The starting design was an antibody Fv whose heavy chain (HC) and light chain (LC) lay across two helices and their connecting loop in SdhE, an FAD assembly factor from Gammaproteobacteria. All structures and binding effects described here came from calculation rather than experiment.

Target: MEPDSRTRWRCRRGMLENDWLLGQFLAQGYAQLDQEGRDAFERLLDYPDNVLLDVVMGRQTTVDDGIARLVPAIRAAAQAAPAP

Starting design: VH: QVQLQQSGPRLVRPSQTLSLTCAISGDSVNAEGVAWSWIRQSPSRGLEWLGRTDYRSTWRNDYAVSVKSRITVNPDTSRNQFTLQLNSVTPEDTALYYCARLSADDDAFSIWGQGTLVTVSS VL: QSALTQPASVSGSPGQSITISCTGTSSDGGLLFPVSWYQQHPDKAPKVLLYEDSERPSGVSSRFSGSKSGNTASLTISGLQAEDQADYHCSSYAIILLWVFGGGTKLTVL

Computed backbone of the complex, before any changes:
């Protein structure tokens, strides 16, 4: 299922690292999520920018198991494309 | 219907601060999923996004790299408006300035103010 | 030096179709986020024609259509009319530069 415009809007953080990670995941991995994964993704977007980045990069753990399961897919999507 | 009404001086001297106001009707400056933006237009640079303010649990700002050191965009909930302040202006800041509304629903600048031509000159 | 490259001008005759391109640079992720298009007549504020690459707001003619493939977005205007003579701008969110506009395209209807 493709992301809607509100999800895309929430992915634009004004921060290079997060914009790249989330933008690549929207393009490369989001459509493969089931409903549980899409719900977890929305909860990830509720995190402040620094926490979101640290969780995705593995610098900080999250107690949300759904978010934790997303992290590898988000990182994989970003690594599949050359970073700007 | 959402409408944006601009006001502010039309002549500013070099090194001074350019200040413009955008009054909002039909929406709230702190509405969720909306960013309130400033965009300017000149013959040499075309349309140039300058910055925005939006409320996302707290007030946030994003500014274009080209003006980031000189710009401030401030919301004012009591007057339901937002302002542009651009410090240390030069003649290269002469432009037609627009405020605009960006919404998460359409992800576009779909509502614009009337424009204010600001001249920076001695 | 615009982050989004548009041709400076295009022209067409009444009844023809024309296409205006908008190309992102690799430094901004190549139009990773959706493109919007704006029409601007002289002395008027820009008016949104398309958003989300191809969606038309209420009141915009179906003669305006949009697409995006890879790093290039396109606005197509079919059945050209005299009132289509205007400037056309694309816009997108870029990773480094944030919101950007293309340099604009002047459409002349001959």
């Amino acid at each position: 299922m493709e992301p809607d415009s509100r999800t895309r809007w929430r992915c634009r953080r004004g921060m290079l690292e997060n914009d790249w990670l989330l933008g690549q995941f929207l393009a490369q991995g989001y459509a493969q999520l089931d409903q549980e994964g899409r719900d977890a993704f929305e909860r990830l977007l509720d995190y402040p920018d620094n926490v979101l980045l640290d969780v995705v990069m593995g610098r900080q753990t999250t107690v949300d198991d759904g978010i934790a399961r997303l992290v590898p897919a988000i990182r994989a999507a970003a690594q599949a494309a050359p970073a700007p | 219907q959402v409408q944006l009404q601009q006001s502010g001086p039309r002549l500013v001297r070099p090194s001074q601060t350019l200040s413009l106001t955008c009054a909002i009707s039909g929406d709230s400056v702190n509405a969720e999923g909306v960013a309130w933006s400033w965009i300017r237009q000149s013959p040499s640079r075309g349309l140039e996004w300058l910055g925005r303010t939006d409320y996302r649990s707290t007030w946030r700002n994003d500014y274009a790299v080209s003006v980031k050191s000189r710009i401030t965009v401030n919301p004012d909930t009591s007057r339901n408006q937002f302002t542009l302040q651009l410090n240390s202006v030069t003649p290269e800041d002469t432009a037609l300035y627009y405020c605009a509304r960006l919404s998460a629903d359409d992800d576009a600048f779909s509502i614009w103010g009337q424009g204010t031509l600001v001249t920076v000159s001695s | 030096q615009s982050a989004l490259t548009q041709p400076a001008s295009v022209s067409g005759s009444p009844g023809q179709s024309i296409t205006i391109s908008c190309t992102g640079t690799s430094s901004d992720g190549g139009l990773l986020f959706p493109v919007s298009w704006y029409q601007q007549h002289p002395d008027k504020a820009p008016k949104v024609l398309l958003y989300e690459d191809s969606e038309r707001p209420s009141g915009v003619s179906s003669r305006f259509s949009g697409s995006k493939s890879g790093n290039t977005a396109s606005l197509t205007i079919s059945g050209l009319q005299a009132e289509d003579q205007a400037d056309y701008h694309c816009s997108s969110y870029a990773i480094i530069l944030l919101w950007v506009f293309g340099g604009g395209t002047k459409l002349t209807v001959l």

Numbering is sequential along each chain, and residues without an HC or LC label belong to the target. HC Ala104 rested against Arg6 and Trp9, HC Asp107 formed a salt bridge with Arg12, and HC Arg56 sat near the similarly charged Arg13. LC Phe33 and LC Tyr93 both met Arg12, while LC Ile95 covered Leu16, Asp19 and Trp20.

Round 1 combined LC S27V, Y93A and I95M, and predicted binding was much weaker. LC Tyr93 had hydrogen-bonded to Asp19 and the Gly14 backbone, so removing its ring and hydroxyl may have been costly. The variant could not be placed reliably, and the starting design remained the parent sequence.

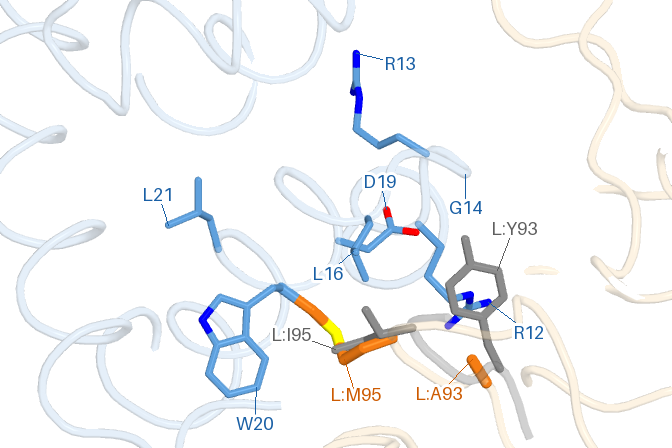
LC I95M and Y93A near Arg12, Asp19 and Trp20, with old side chains gray, new ones orange and target residues blue. The close-ups each come from a single predicted structure, whose polar contacts are dashed; the description keeps to bonds found in a majority of the models.

In round 2, LC S27V, F33D and I96Y increased predicted affinity. LC Asp33 traded the phenylalanine's contacts with Arg12 and Gly23 for a salt bridge to Arg8, a plausible fit for this arginine-rich surface. LC Tyr96 lay against Leu16, Trp20 and Pro84, while LC Val27 only grazed Pro82. Elsewhere, HC Asp54 reached Trp9, and HC Arg56 gained hydrogen bonds to the Trp9 and Arg12 backbones. All three substitutions entered the parent sequence.

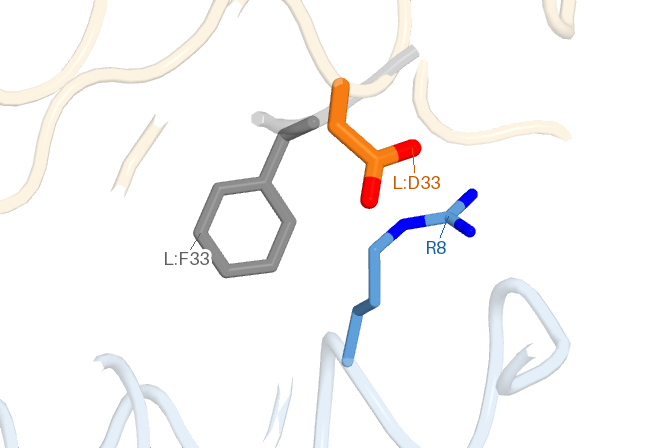
LC F33D beside Arg8, with the old binder overlaid on the new pose.

HC D54F and D107W, in round 3, were predicted to be very harmful. Bulky aromatics replaced one aspartate touching Trp9 and another bridging Arg8 and Arg12. No dependable pose emerged, but lost charge pairing and crowding were reasonable suspects.

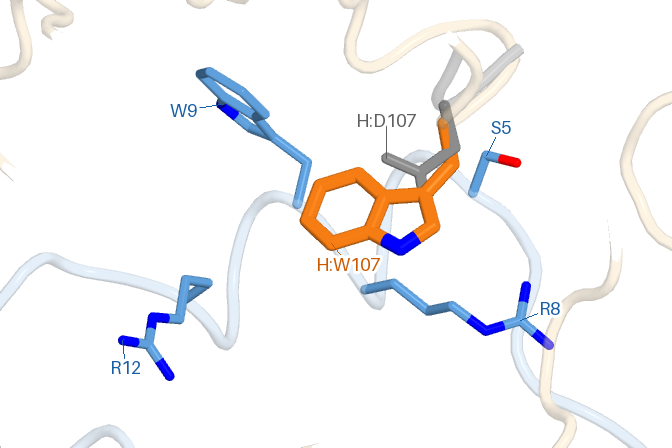
HC D107W among Ser5, Arg8, Trp9 and Arg12.

Round 4 made LC L31I and Y96I, and computed binding went up. The restored LC Ile96 kept the tyrosine's contacts with Trp20 and Pro84 but gave up Leu16. Neither side chain at LC position 31 touched the target consistently, so the contacts left the gain unexplained. This variant became the parent sequence.

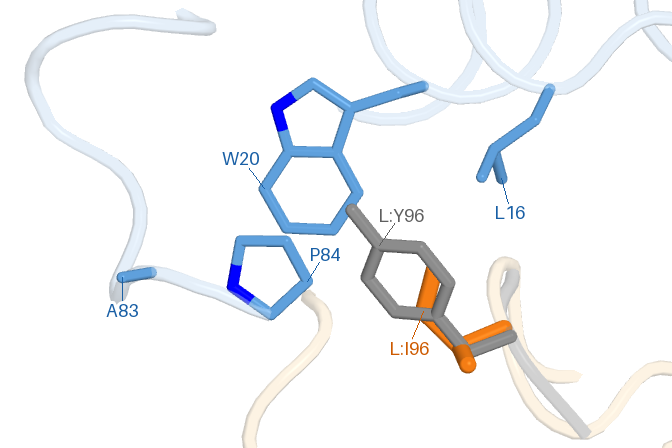
LC Y96I near Leu16, Trp20 and Pro84.

With HC G33M, R56Q and D105I in round 5, predicted affinity decreased sharply. HC Met33 gained contact with Arg6 and Trp9, but HC Gln56 lacked the arginine's hydrogen bonds to the target backbone. HC Ile105 kept its backbone bond to Ser5, while salt bridges to Arg6 disappeared both there and at HC Glu32. The added nonpolar contact apparently could not repay those polar losses.

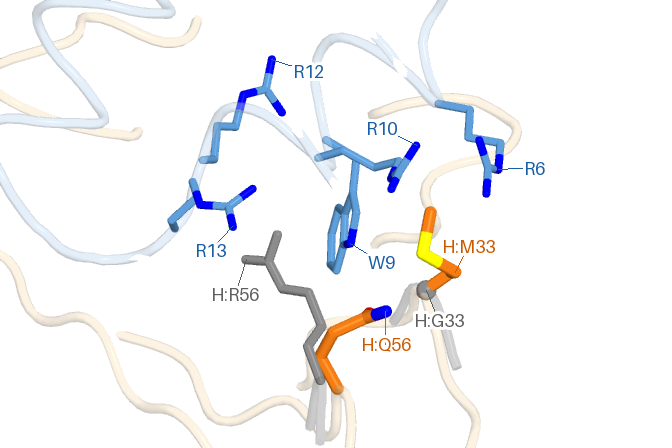
HC R56Q and G33M near Arg6, Trp9 and Arg12.

Round 6 tried HC S110D with LC L32M and L98G, which were predicted to be harmless but of no clear benefit. None of these positions steadily engaged the target before or after. Elsewhere, HC Asp62 reached Gly14, and HC Glu32 and HC Ala104 let go of Arg6. The parent sequence was retained.

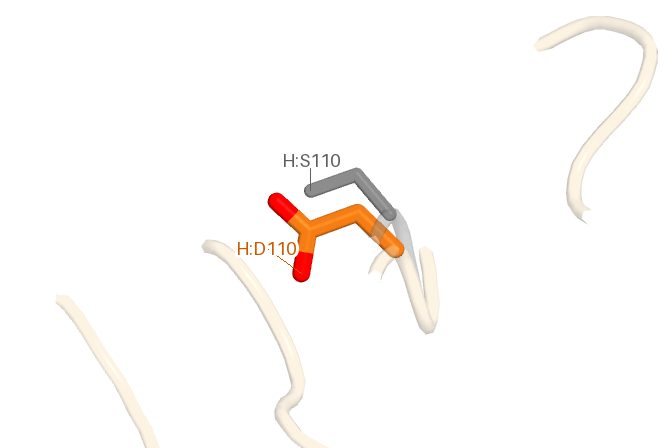
HC S110D, with no target residue close enough to draw.

Round 7 introduced HC D54S, R56G and D107Y, and computed binding went down steeply. The original side chains had held Trp9, the nearby backbone, and the charges of Arg8 and Arg12. The variant's placement was uncertain, perhaps because so much of that network was removed at once.

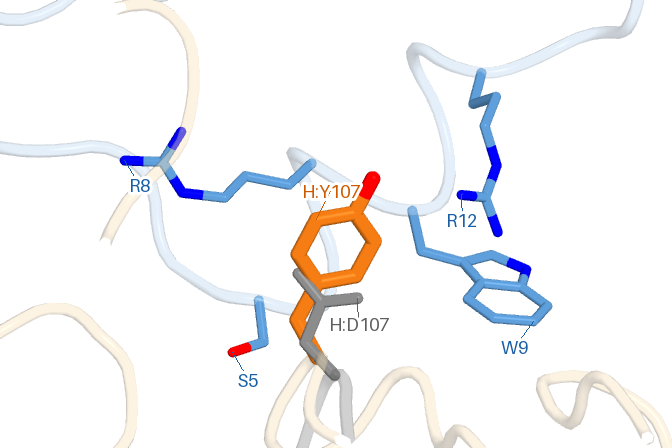
HC D107Y among Ser5, Arg8, Trp9 and Arg12.

The reversions LC V27S and D33F, in round 8, were expected to hurt badly. LC Phe33 returned to Arg12 and Gly23, and LC Tyr93 recovered its early hydrogen bonds, but HC Asp54 lost Trp9 and HC Asp107 lost Arg8. LC Asp33 had only brushed Arg8 in the parent sequence, so its value may have lain in letting the HC settle properly. LC position 27 stayed peripheral, although its effect was not separated out.

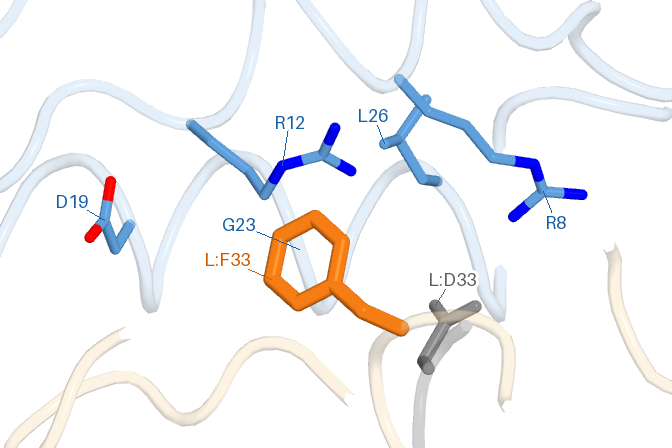
LC D33F near Arg8, Arg12 and Gly23, with the old binder overlaid on the new pose.

Round 9 paired HC G33R with R60K, and predicted binding was weaker. HC Lys60 preserved the bond to the Arg13 backbone and the salt bridge to Asp49. HC Arg33, however, brought positive charge close to Arg6, which parted from HC Glu32 and HC Ala104. Those contacts had also vanished without penalty in round 6, making repulsion the likelier explanation.

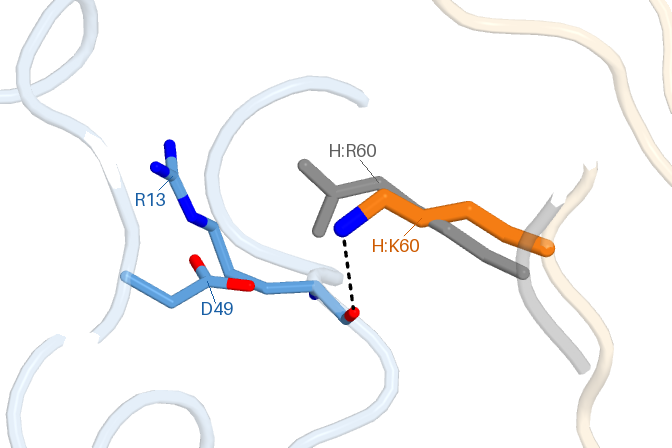
HC R60K beside Arg13 and Asp49.

LC E52S and W99Y decreased predicted affinity in round 10. LC Tyr99 added a hydrogen bond to Arg12, but neutral LC Ser52 could not replace the glutamate's salt bridge to Arg8. HC Asp107 also lost Arg8, and HC Ala104 lost its bond to Ser5. These losses seemed to outweigh the new bond.

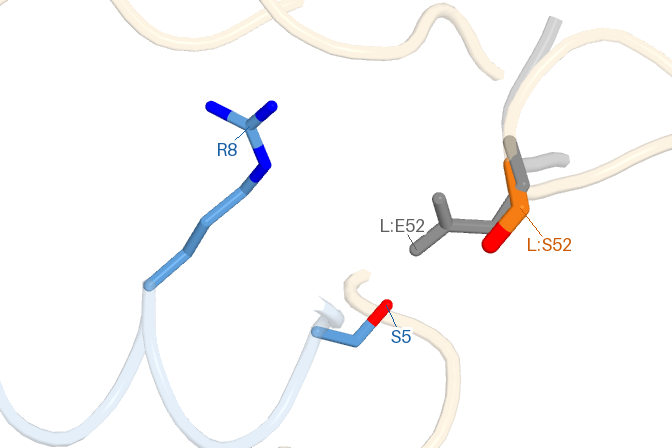
LC E52S beside Ser5 and Arg8.

In round 11, HC D54S and S103N with LC D33F were predicted to be very harmful. They shortened a side chain touching Trp9 and removed an acid near Arg8; HC Ser103 had made no lasting contact. Without a trustworthy pose, the cause stayed unclear, though the result echoed round 8.

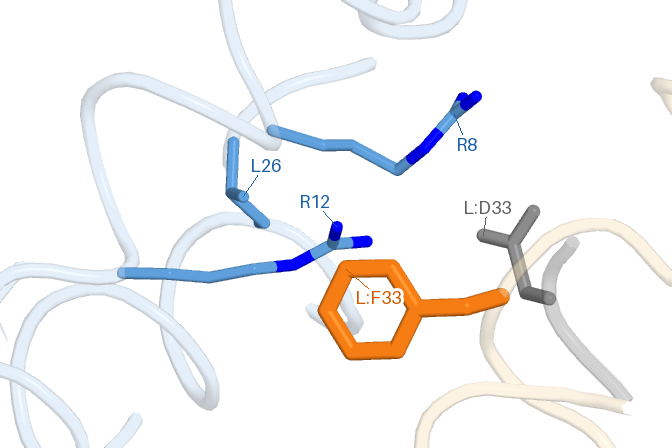
LC D33F near Arg8, Arg12 and Leu26, overlaid on the parent's pose.

After HC D107K and LC P34L in round 12, computed binding went far down. Lysine put a positive charge where aspartate had paired with Arg8 and Arg12, and leucine replaced a proline nestled against Arg8. Repulsion was plausible, but the complex could not be modelled with confidence.

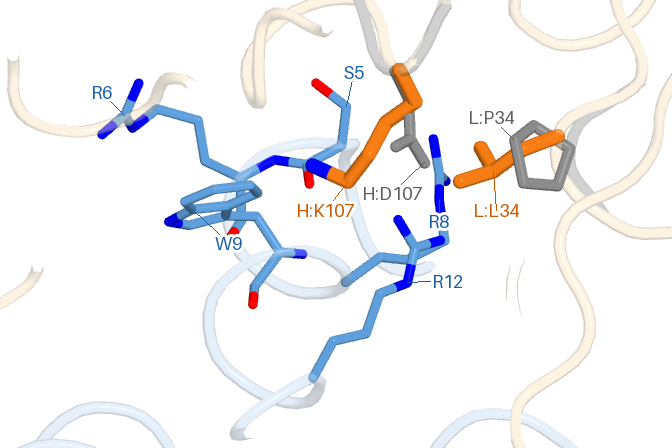
HC D107K and LC P34L near Arg8 and Arg12, overlaid on the parent's pose.

Round 13 brought HC D107L with LC D33W and Y93F, and predicted affinity decreased greatly. The binder shifted, and none of the new side chains held steady contact. The HC Asp107 salt bridges and the LC Tyr93 contact with Arg12 were gone, suggesting that this more hydrophobic surface suited the arginines poorly.

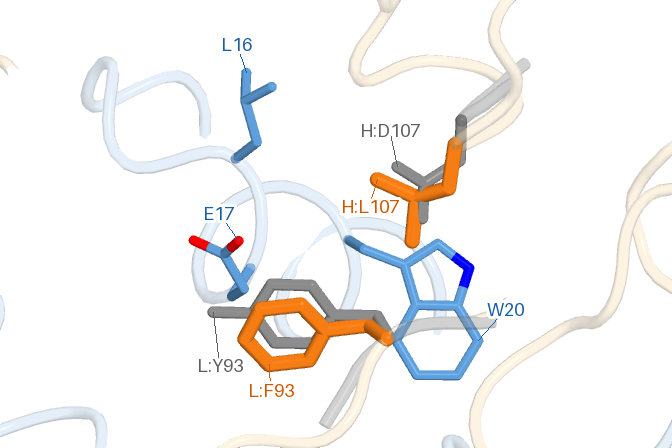
HC D107L and LC Y93F with Leu16, Glu17 and Trp20, the old binder overlaid on the new pose.

HC D105Y with LC E52Y and Y93E, in round 14, was expected to hurt severely. Tyrosines replaced acids paired with Arg6 and Arg8, and glutamate replaced the ring against Arg12. No reliable pose resulted, hinting that an acid added elsewhere could not stand in for well-placed ones.

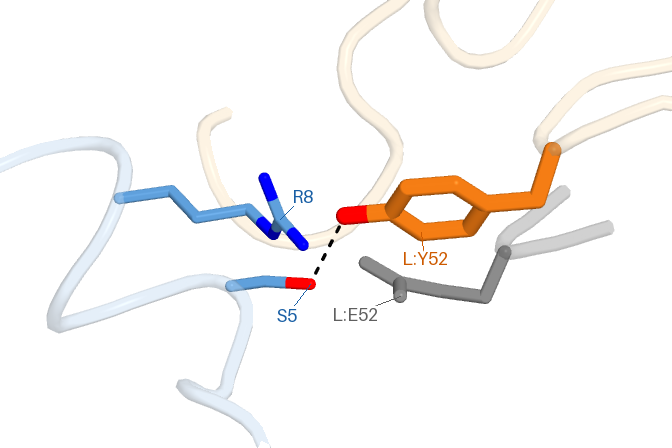
LC E52Y beside Ser5 and Arg8.

Round 15 combined HC E32G and S103N with LC D33F, and predicted binding was far weaker. HC Glu32 had paired with Arg6, and LC Asp33 had sat near Arg8. The binding geometry was unresolved, but every variant restoring LC Phe33 had now fared badly, always alongside other substitutions.

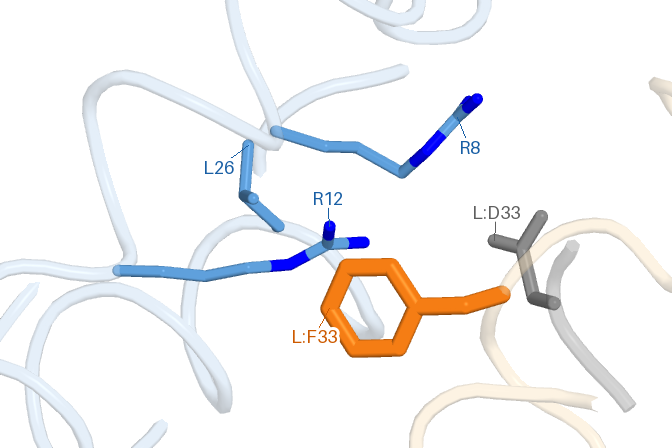
LC D33F with Arg8, Arg12 and Leu26, overlaid on the parent's pose.

In round 16, HC R56S with LC E52W and W99Y sent computed binding sharply down. HC Ser56 lost the arginine's hold on Trp9 and Arg12, LC Trp52 exchanged the Arg8 salt bridge for packing and a hydrogen bond at Ser5, and LC Tyr99 only skimmed the target. A new salt bridge between LC Asp33 and Arg12 evidently did not compensate.

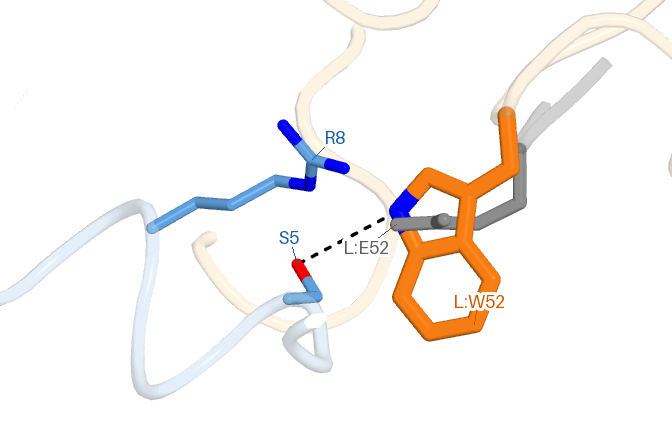
LC E52W beside Ser5 and Arg8.

The best design overall came from round 4. It differed from the start by LC S27V, L31I and F33D, with much stronger predicted binding and a confidently modelled interface.

Final design: VH: QVQLQQSGPRLVRPSQTLSLTCAISGDSVNAEGVAWSWIRQSPSRGLEWLGRTDYRSTWRNDYAVSVKSRITVNPDTSRNQFTLQLNSVTPEDTALYYCARLSADDDAFSIWGQGTLVTVSS VL: QSALTQPASVSGSPGQSITISCTGTSVDGGILDPVSWYQQHPDKAPKVLLYEDSERPSGVSSRFSGSKSGNTASLTISGLQAEDQADYHCSSYAIILLWVFGGGTKLTVL

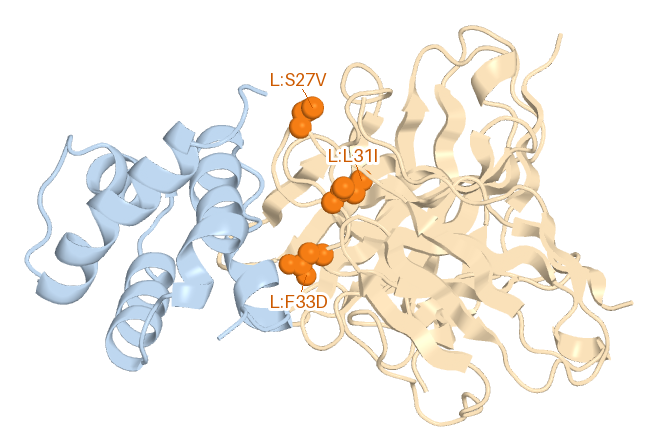
The final complex, with the target pale blue, the binder pale orange and side chains that differ from the start as orange spheres.

The predictions favored acids facing SdhE's arginines: HC Asp107 at Arg8 and Arg12, LC Glu52 and LC Asp33 near Arg8, and HC Asp105 and, less critically, HC Glu32 at Arg6. They also favored a long hydrogen-bond donor, HC Arg56, reaching the target backbone, with compact HC Asp54 and HC Ala104 around Trp9. The rings of LC Pro34 and LC Tyr93 supported Arg8 and Arg12, while aliphatic LC Ile95 and LC Ile96 covered Trp20. Because substitutions came in groups, these individual roles remain inferences. Taken together, the predictions argued against replacing the central acids with neutral, bulky or basic residues, shortening HC Arg56, or adding positive charge beside Arg6.